A nanobody against a DUF4911 domain-containing protein

A helical surface that mixes leucines and a tryptophan with histidines and aspartates poses a double problem: a binder must cover the nonpolar side chains while leaving the polar ones a partner or access to water. The site here belongs to a DUF4911 domain-containing protein from Chloroflexota. All structures and binding outcomes are computational estimates, and none has been measured.

Target sequence: MPEETVRQYLFDRPGFYQIRIVGELDEHWLAHLEGLEISTNPWGKYQKVTQISGWLADQTALSGLLDLLSDLGRVILTVERIETDEEV

Starting nanobody: QVQLVESGGGLVQAGGSLRLSCAASGYTISNYIMGWYRQAPGKERELVAGISSSGGSTYYADSVKGRFTISRDNAKNTVYLQMNSLKPEDTAVYYCAAIDYYNSFKKYWGQGTQVTVSS

Predicted starting complex, target first:
């Protein structure tokens, strides 16, 4: 029971994520995803890096988004969870 | 639960055309990103074409751009892949997939349809 509760707390809670991929998103076909912000800017040594930011419902949603980006052949540079001042 | 059934596969000569259909049942596809994947023997499954839930945006792998067209008809609950100028390297099992991005990007897969392109 305590381990079940800890797993729910860690994996079933929303988190704010920032993901960076190399290049622009062609066609912007992911732009219809509500709650995600997408922008493209220079970053590090790269002239174009697309940043995808927003709330994801749980860690499974993060895994699903990363899998989709991989299916699109995108090079993933960073995956960051941004801590917030939320009461737990 | 979403069930996806592909049809339209078969044997075709190089240079020919086929149109694949993916009929969904159990749910409407209007809230799903739809995709066509393919897997050739000894190769990993690859995303060939994708289409947004509204139909306003599409994706194509470089190997099929200009030859394949994905479309959807939400009224018929069906997604299509028009494949023109087929090549032997297009030979694969083609899978329809529905991506529920509202539910953690869960994927639902069809059973696949064989496409064989002979020279």

Numbering is sequential along each chain, not by an antibody scheme. At the start, the binder's Ile33 in loop CDR1 and Ser57 and Tyr59 in CDR2 gather around target Trp29. In CDR3, Phe105 lies among the target's leucines, and Lys107 forms salt bridges with target Asp67 and Asp71.

The predicted grip of the Ile33Leu and Tyr102Ser variant neither tightens nor loosens appreciably. Leucine meets target Trp29 as isoleucine does, and CDR3 position 102 has no steady contact with either side chain. The starting design stays.

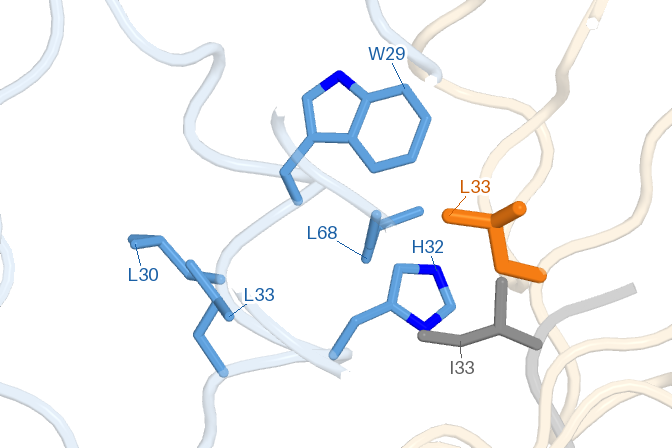
Binder Ile33Leu, with the old side chain gray and the new one orange, near target Trp29 and Leu68 in blue. Throughout, dashed lines are the polar contacts of just the one model drawn; the text follows the consensus of the predictions, so the two can differ.

The interaction made by the Gly56Asp and Tyr101Leu variant gains greatly in predicted strength. In CDR2, Asp56 reaches target His28, where glycine had no steady contact. In CDR3, Leu101 gives up target His32 but keeps target Leu33, a natural aliphatic partner. Binder Ser52 also settles against target His28 and Trp29, and binder Ile33 reaches target Leu68. Neither mutation can be credited alone, and both are carried forward.

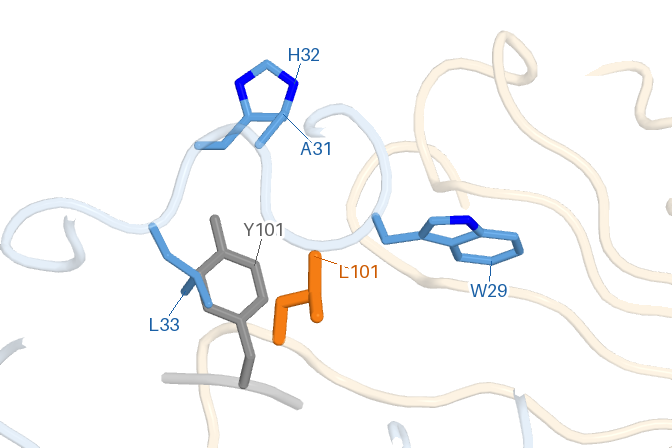
Binder Tyr101Leu beside target His32 and Leu33.

Gly50Val with Thr58Leu, both in CDR2, is expected to weaken binding relative to this new best. Valine rests against target Trp29, which glycine only grazes, while position 58 stays marginal. The added contact does not explain the loss, and the pair is dropped.

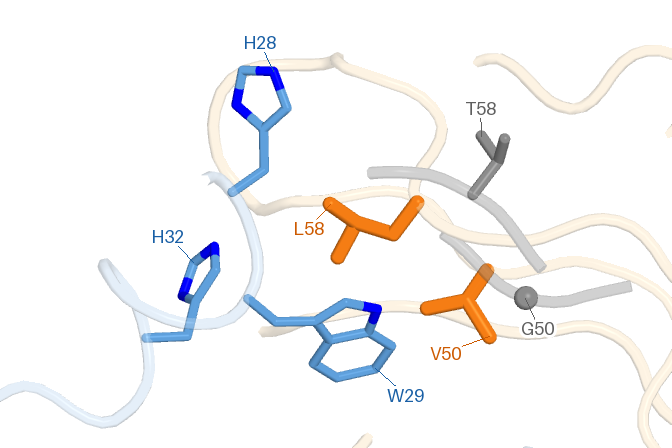
Binder Gly50Val and Thr58Leu with target His28, Trp29 and His32.

The modeled complex suggests that Ile33Val with Lys107Arg loosens binding greatly. The shorter valine keeps target Trp29 but loses Leu68. Arginine retains the salt bridge to target Asp71 and hydrogen-bonds to the backbone of Gly64, yet touches Asp67 without bridging to it. The pose shifts and binder Ser52 and Asp56 lose their contacts, which may outweigh the new bond.

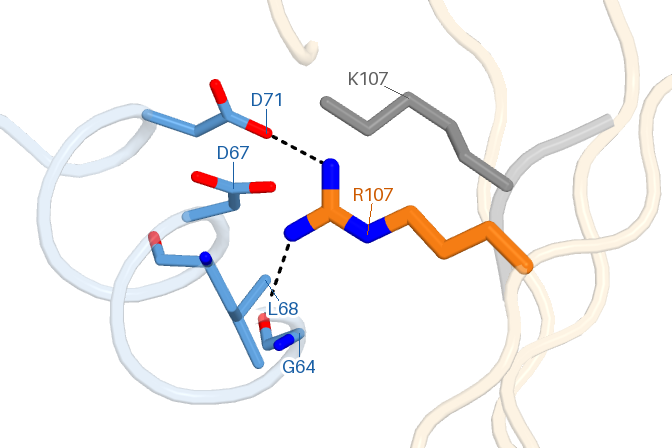
Binder Lys107Arg with target Gly64, Asp67, Leu68 and Asp71.

The Gly50Lys and Tyr59His mutations badly hurt predicted binding, and no reliable pose emerges. Tyr59 had covered target Trp29 and Leu72. A smaller, more polar ring may suit that patch poorly, as may a long charged neighbor.

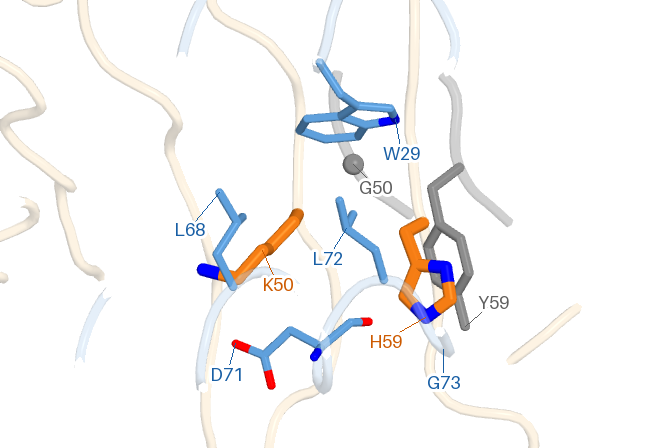
Binder Tyr59His and Gly50Lys with target Trp29, Asp71 and Leu72.

The computed grip of the Ser57Arg and Leu101Trp variant loosens sharply, and its placement is uncertain. In the best design so far, Ser57 hydrogen-bonds to target Asp26 and Leu101 lies against target Leu33. Both replacements are much larger, so crowding is plausible.

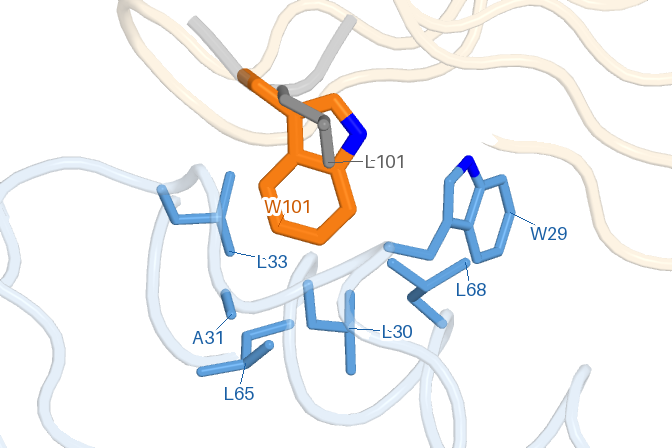
Binder Leu101Trp with target Trp29, Leu30 and Leu33.

The interaction made by the Tyr59Pro and Tyr102Leu variant loses much of its predicted strength. Proline still meets target Trp29 and Leu72, but lacks an aromatic face and constrains the backbone. Tyr102, which in the best design so far hydrogen-bonds to the backbone of target His32, becomes a leucine that only brushes that residue.

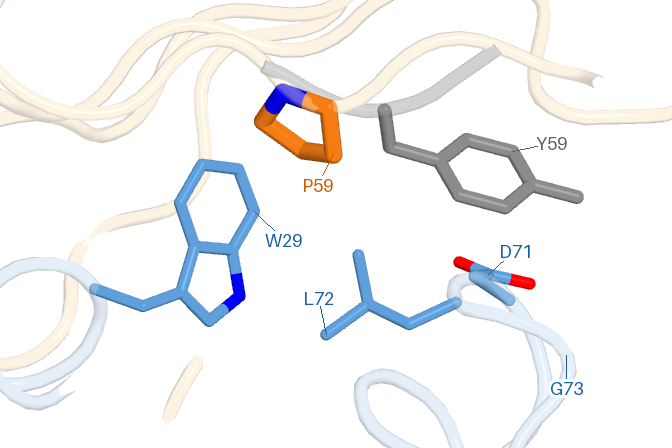
Binder Tyr59Pro with target Trp29 and Leu72.

Ser57Glu with Lys107Pro is expected to weaken binding severely. No dependable pose is found, but the old contacts suggest reasons: proline removes the charge that paired with target Asp67 and Asp71, and glutamate brings an acid toward target Asp26.

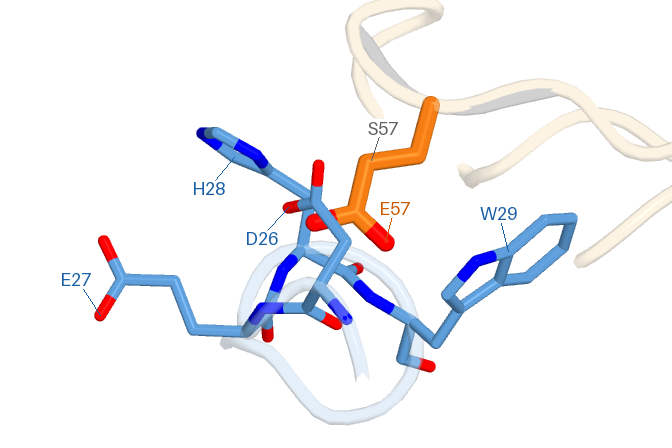
Binder Ser57Glu, laid onto the earlier design's pose, near target Asp26, His28 and Trp29.

Modeling suggests that Ile51Met with Phe105Ile loosens binding greatly, leaving the pose unresolved. Ile51 in CDR2 hardly reaches the target, whereas Phe105 sits among target Leu30, Leu33, Gly64, Leu65 and Leu68. Isoleucine probably cannot fill the ring's space, although its effect is not isolated.

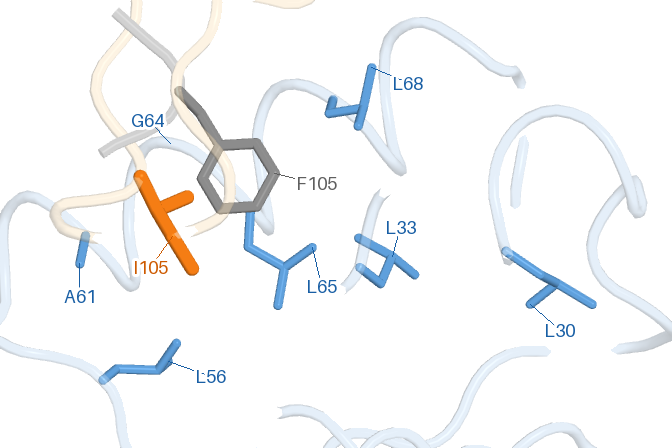
Binder Phe105Ile with target Leu30, Leu33, Leu65 and Leu68.

The Ser52Gly and Asp56Gly mutations hurt predicted binding heavily, and the binder cannot be placed with confidence. They remove side chains that met target His28 and, for Ser52, Trp29. The glycines may also make CDR2 too flexible.

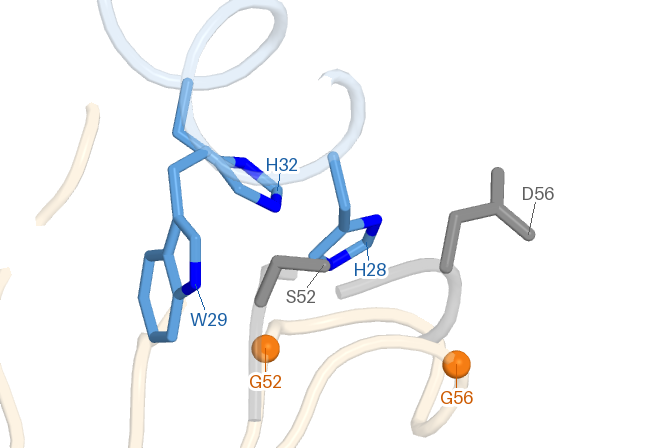
Binder Ser52Gly and Asp56Gly with target His28, Trp29 and His32.

The modeled grip of the Ser52Lys and Tyr102Ser variant loosens greatly. Lysine gains a hydrogen bond to the backbone of target Trp29 but leaves His28, and binder Asp56 and Ser57 lose target His28 and Asp26, respectively. Ser102 also gives up the bond to the target's His32 backbone. The new bond seems poor compensation.

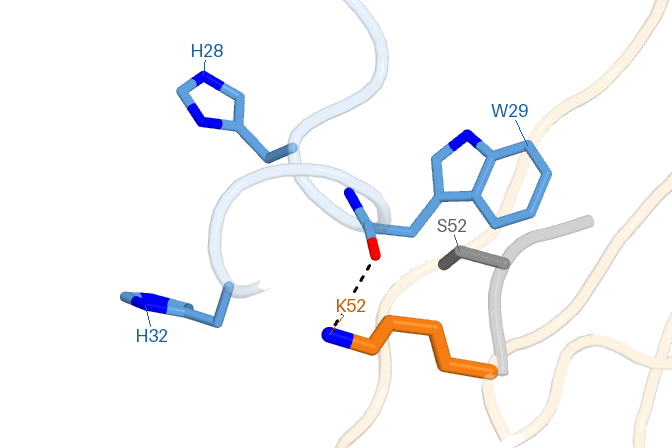
Binder Ser52Lys with target His28, Trp29 and His32.

The interaction made by the Gly50Asp and Tyr59Phe variant is computed to be far weaker, with no trustworthy pose. Phenylalanine preserves the ring that met target Trp29 and Leu72, so a charge crowded beside Trp29 is the likelier cause, though the lost hydroxyl may matter.

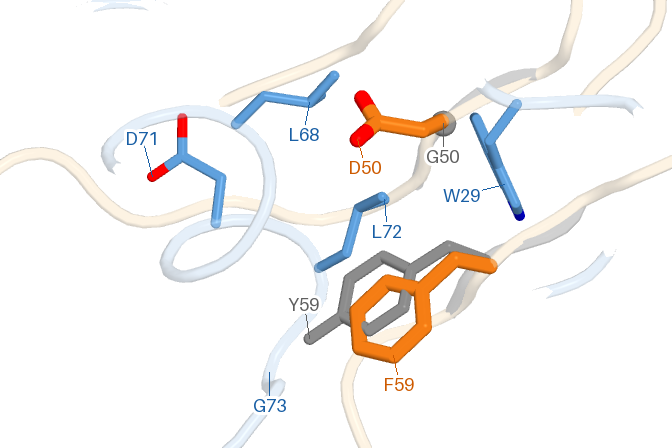
Binder Tyr59Phe and Gly50Asp, laid onto the earlier design's pose, with target Trp29, Asp71 and Leu72.

Asp56Ser with Leu101Thr is expected to weaken binding greatly. Serine still touches target His28, while threonine trades target Leu33 for a hydrogen bond to His32. Binder Ser104 also slips from target Thr60 and Ala61. Lost nonpolar contact, the missing carboxylate or both may be responsible.

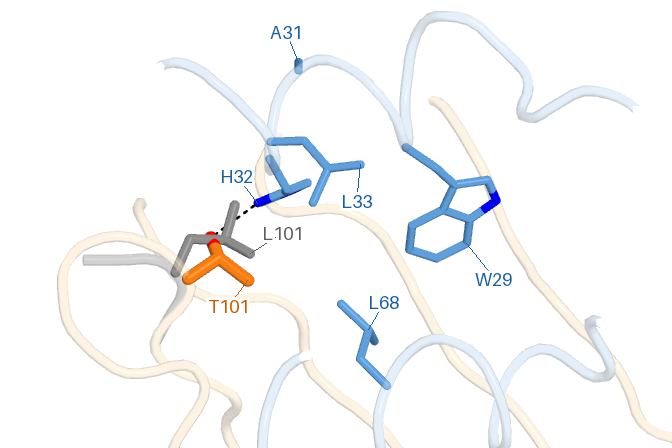
Binder Leu101Thr with target His32 and Leu33.

The modeled complex suggests that Ser57Asp with Leu101Val loosens binding. Aspartate hydrogen-bonds to target His28, but replaces the bond to target Asp26 with a close approach of like charges. The shorter valine only skims target His32 and Leu33.

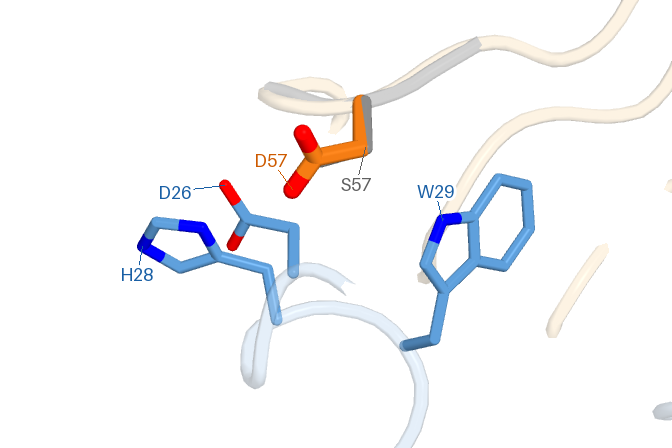
Binder Ser57Asp with target Asp26, His28 and Trp29.

The Ile33Leu and Ser57Glu mutations hurt predicted binding. The leucine keeps target Trp29 and Leu68 and was tolerated in an earlier pair. Suspicion therefore falls on glutamate, which loses serine's hydrogen bond and sets a negative charge beside target Asp26.

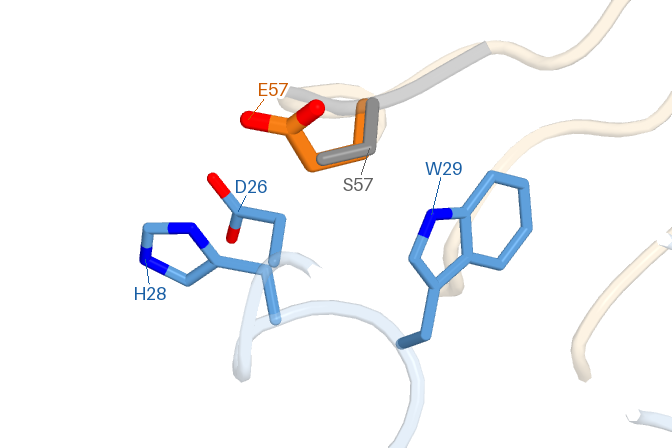
Binder Ser57Glu with target Asp26, His28 and Trp29.

The predicted grip of the Asn31Thr and Tyr102Arg variant tightens. In CDR1, Thr31 reaches target His32, where asparagine had no steady contact. Arg102 stays against His32 without tyrosine's backbone bond, and binder Ser53 gains a hydrogen bond to the same histidine. Target Leu30 now meets binder Leu101 instead of Phe105. Fuller enclosure of His32 may explain the gain, and both mutations are carried forward.

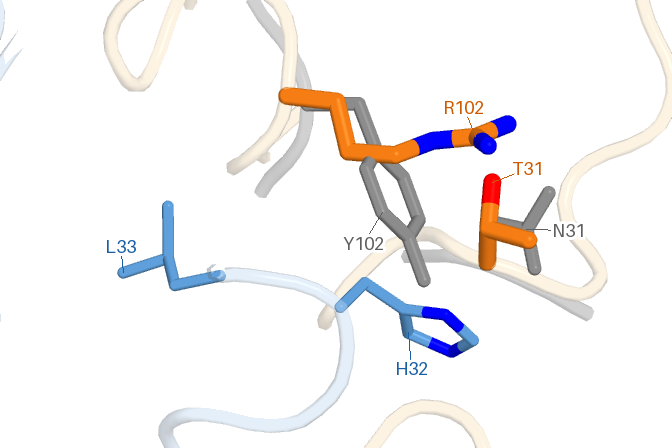
Binder Tyr102Arg and Asn31Thr with target His32 and Leu33.

The interaction made by the Gly50His and Ile51Phe variant loses much predicted strength against the best design so far. Histidine leans on target Trp29 while position 51 remains peripheral. Binder Thr31 loses target His32, and binder Ser104 its hydrogen bond to target Asp58, suggesting that bulk here disturbs distant contacts.

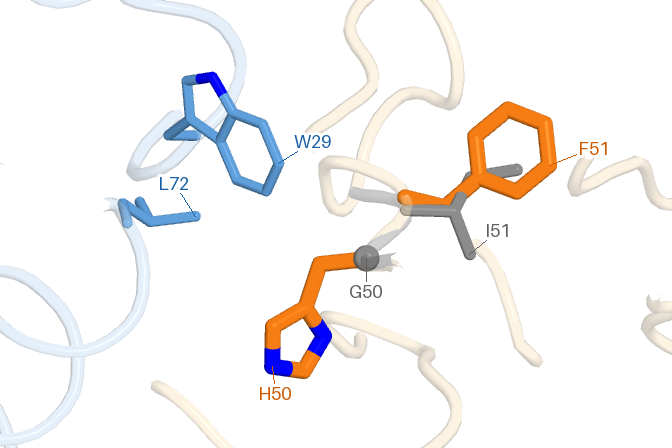
Binder Gly50His and Ile51Phe with target Trp29 and Leu72.

The best design overall carries Asn31Thr, Gly56Asp, Tyr101Leu and Tyr102Arg. It is predicted to bind far better than the start, with moderate confidence in the modeled interface.

Final nanobody: QVQLVESGGGLVQAGGSLRLSCAASGYTISTYIMGWYRQAPGKERELVAGISSSGDSTYYADSVKGRFTISRDNAKNTVYLQMNSLKPEDTAVYYCAAIDLRNSFKKYWGQGTQVTVSS

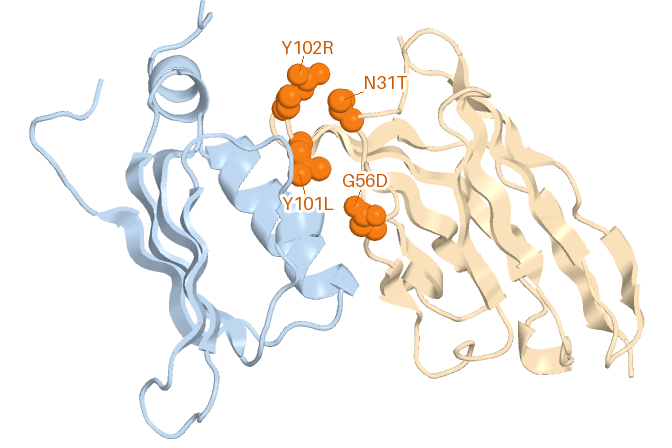
The final complex, with the target pale blue, the binder pale orange and the side chains changed from the start as orange spheres.

The predictions favor a binder with a nonpolar center: Phe105 and Leu101 against the target's leucines, and aliphatic Ile33 and aromatic Tyr59 around target Trp29. Around that center they favor matched polar groups. Binder Lys107 pairs with target Asp67 and Asp71, framework Tyr37 bonds to target Asp71, and binder Ser57 and Ser104 bond to target Asp26 and Asp58. Binder Ser52 and Asp56 meet target His28, while binder Thr31, Ser53 and Arg102 surround target His32.

Because the mutations come in pairs, lessons about single positions remain inferences. With that caution, the predictions argue against replacing binder Gly50, placing a charge at 57, departing from leucine at 101, or giving up Ser52, Tyr59, Phe105 or Lys107. They also disfavor gaining a hydrogen bond at the expense of contacts already in place.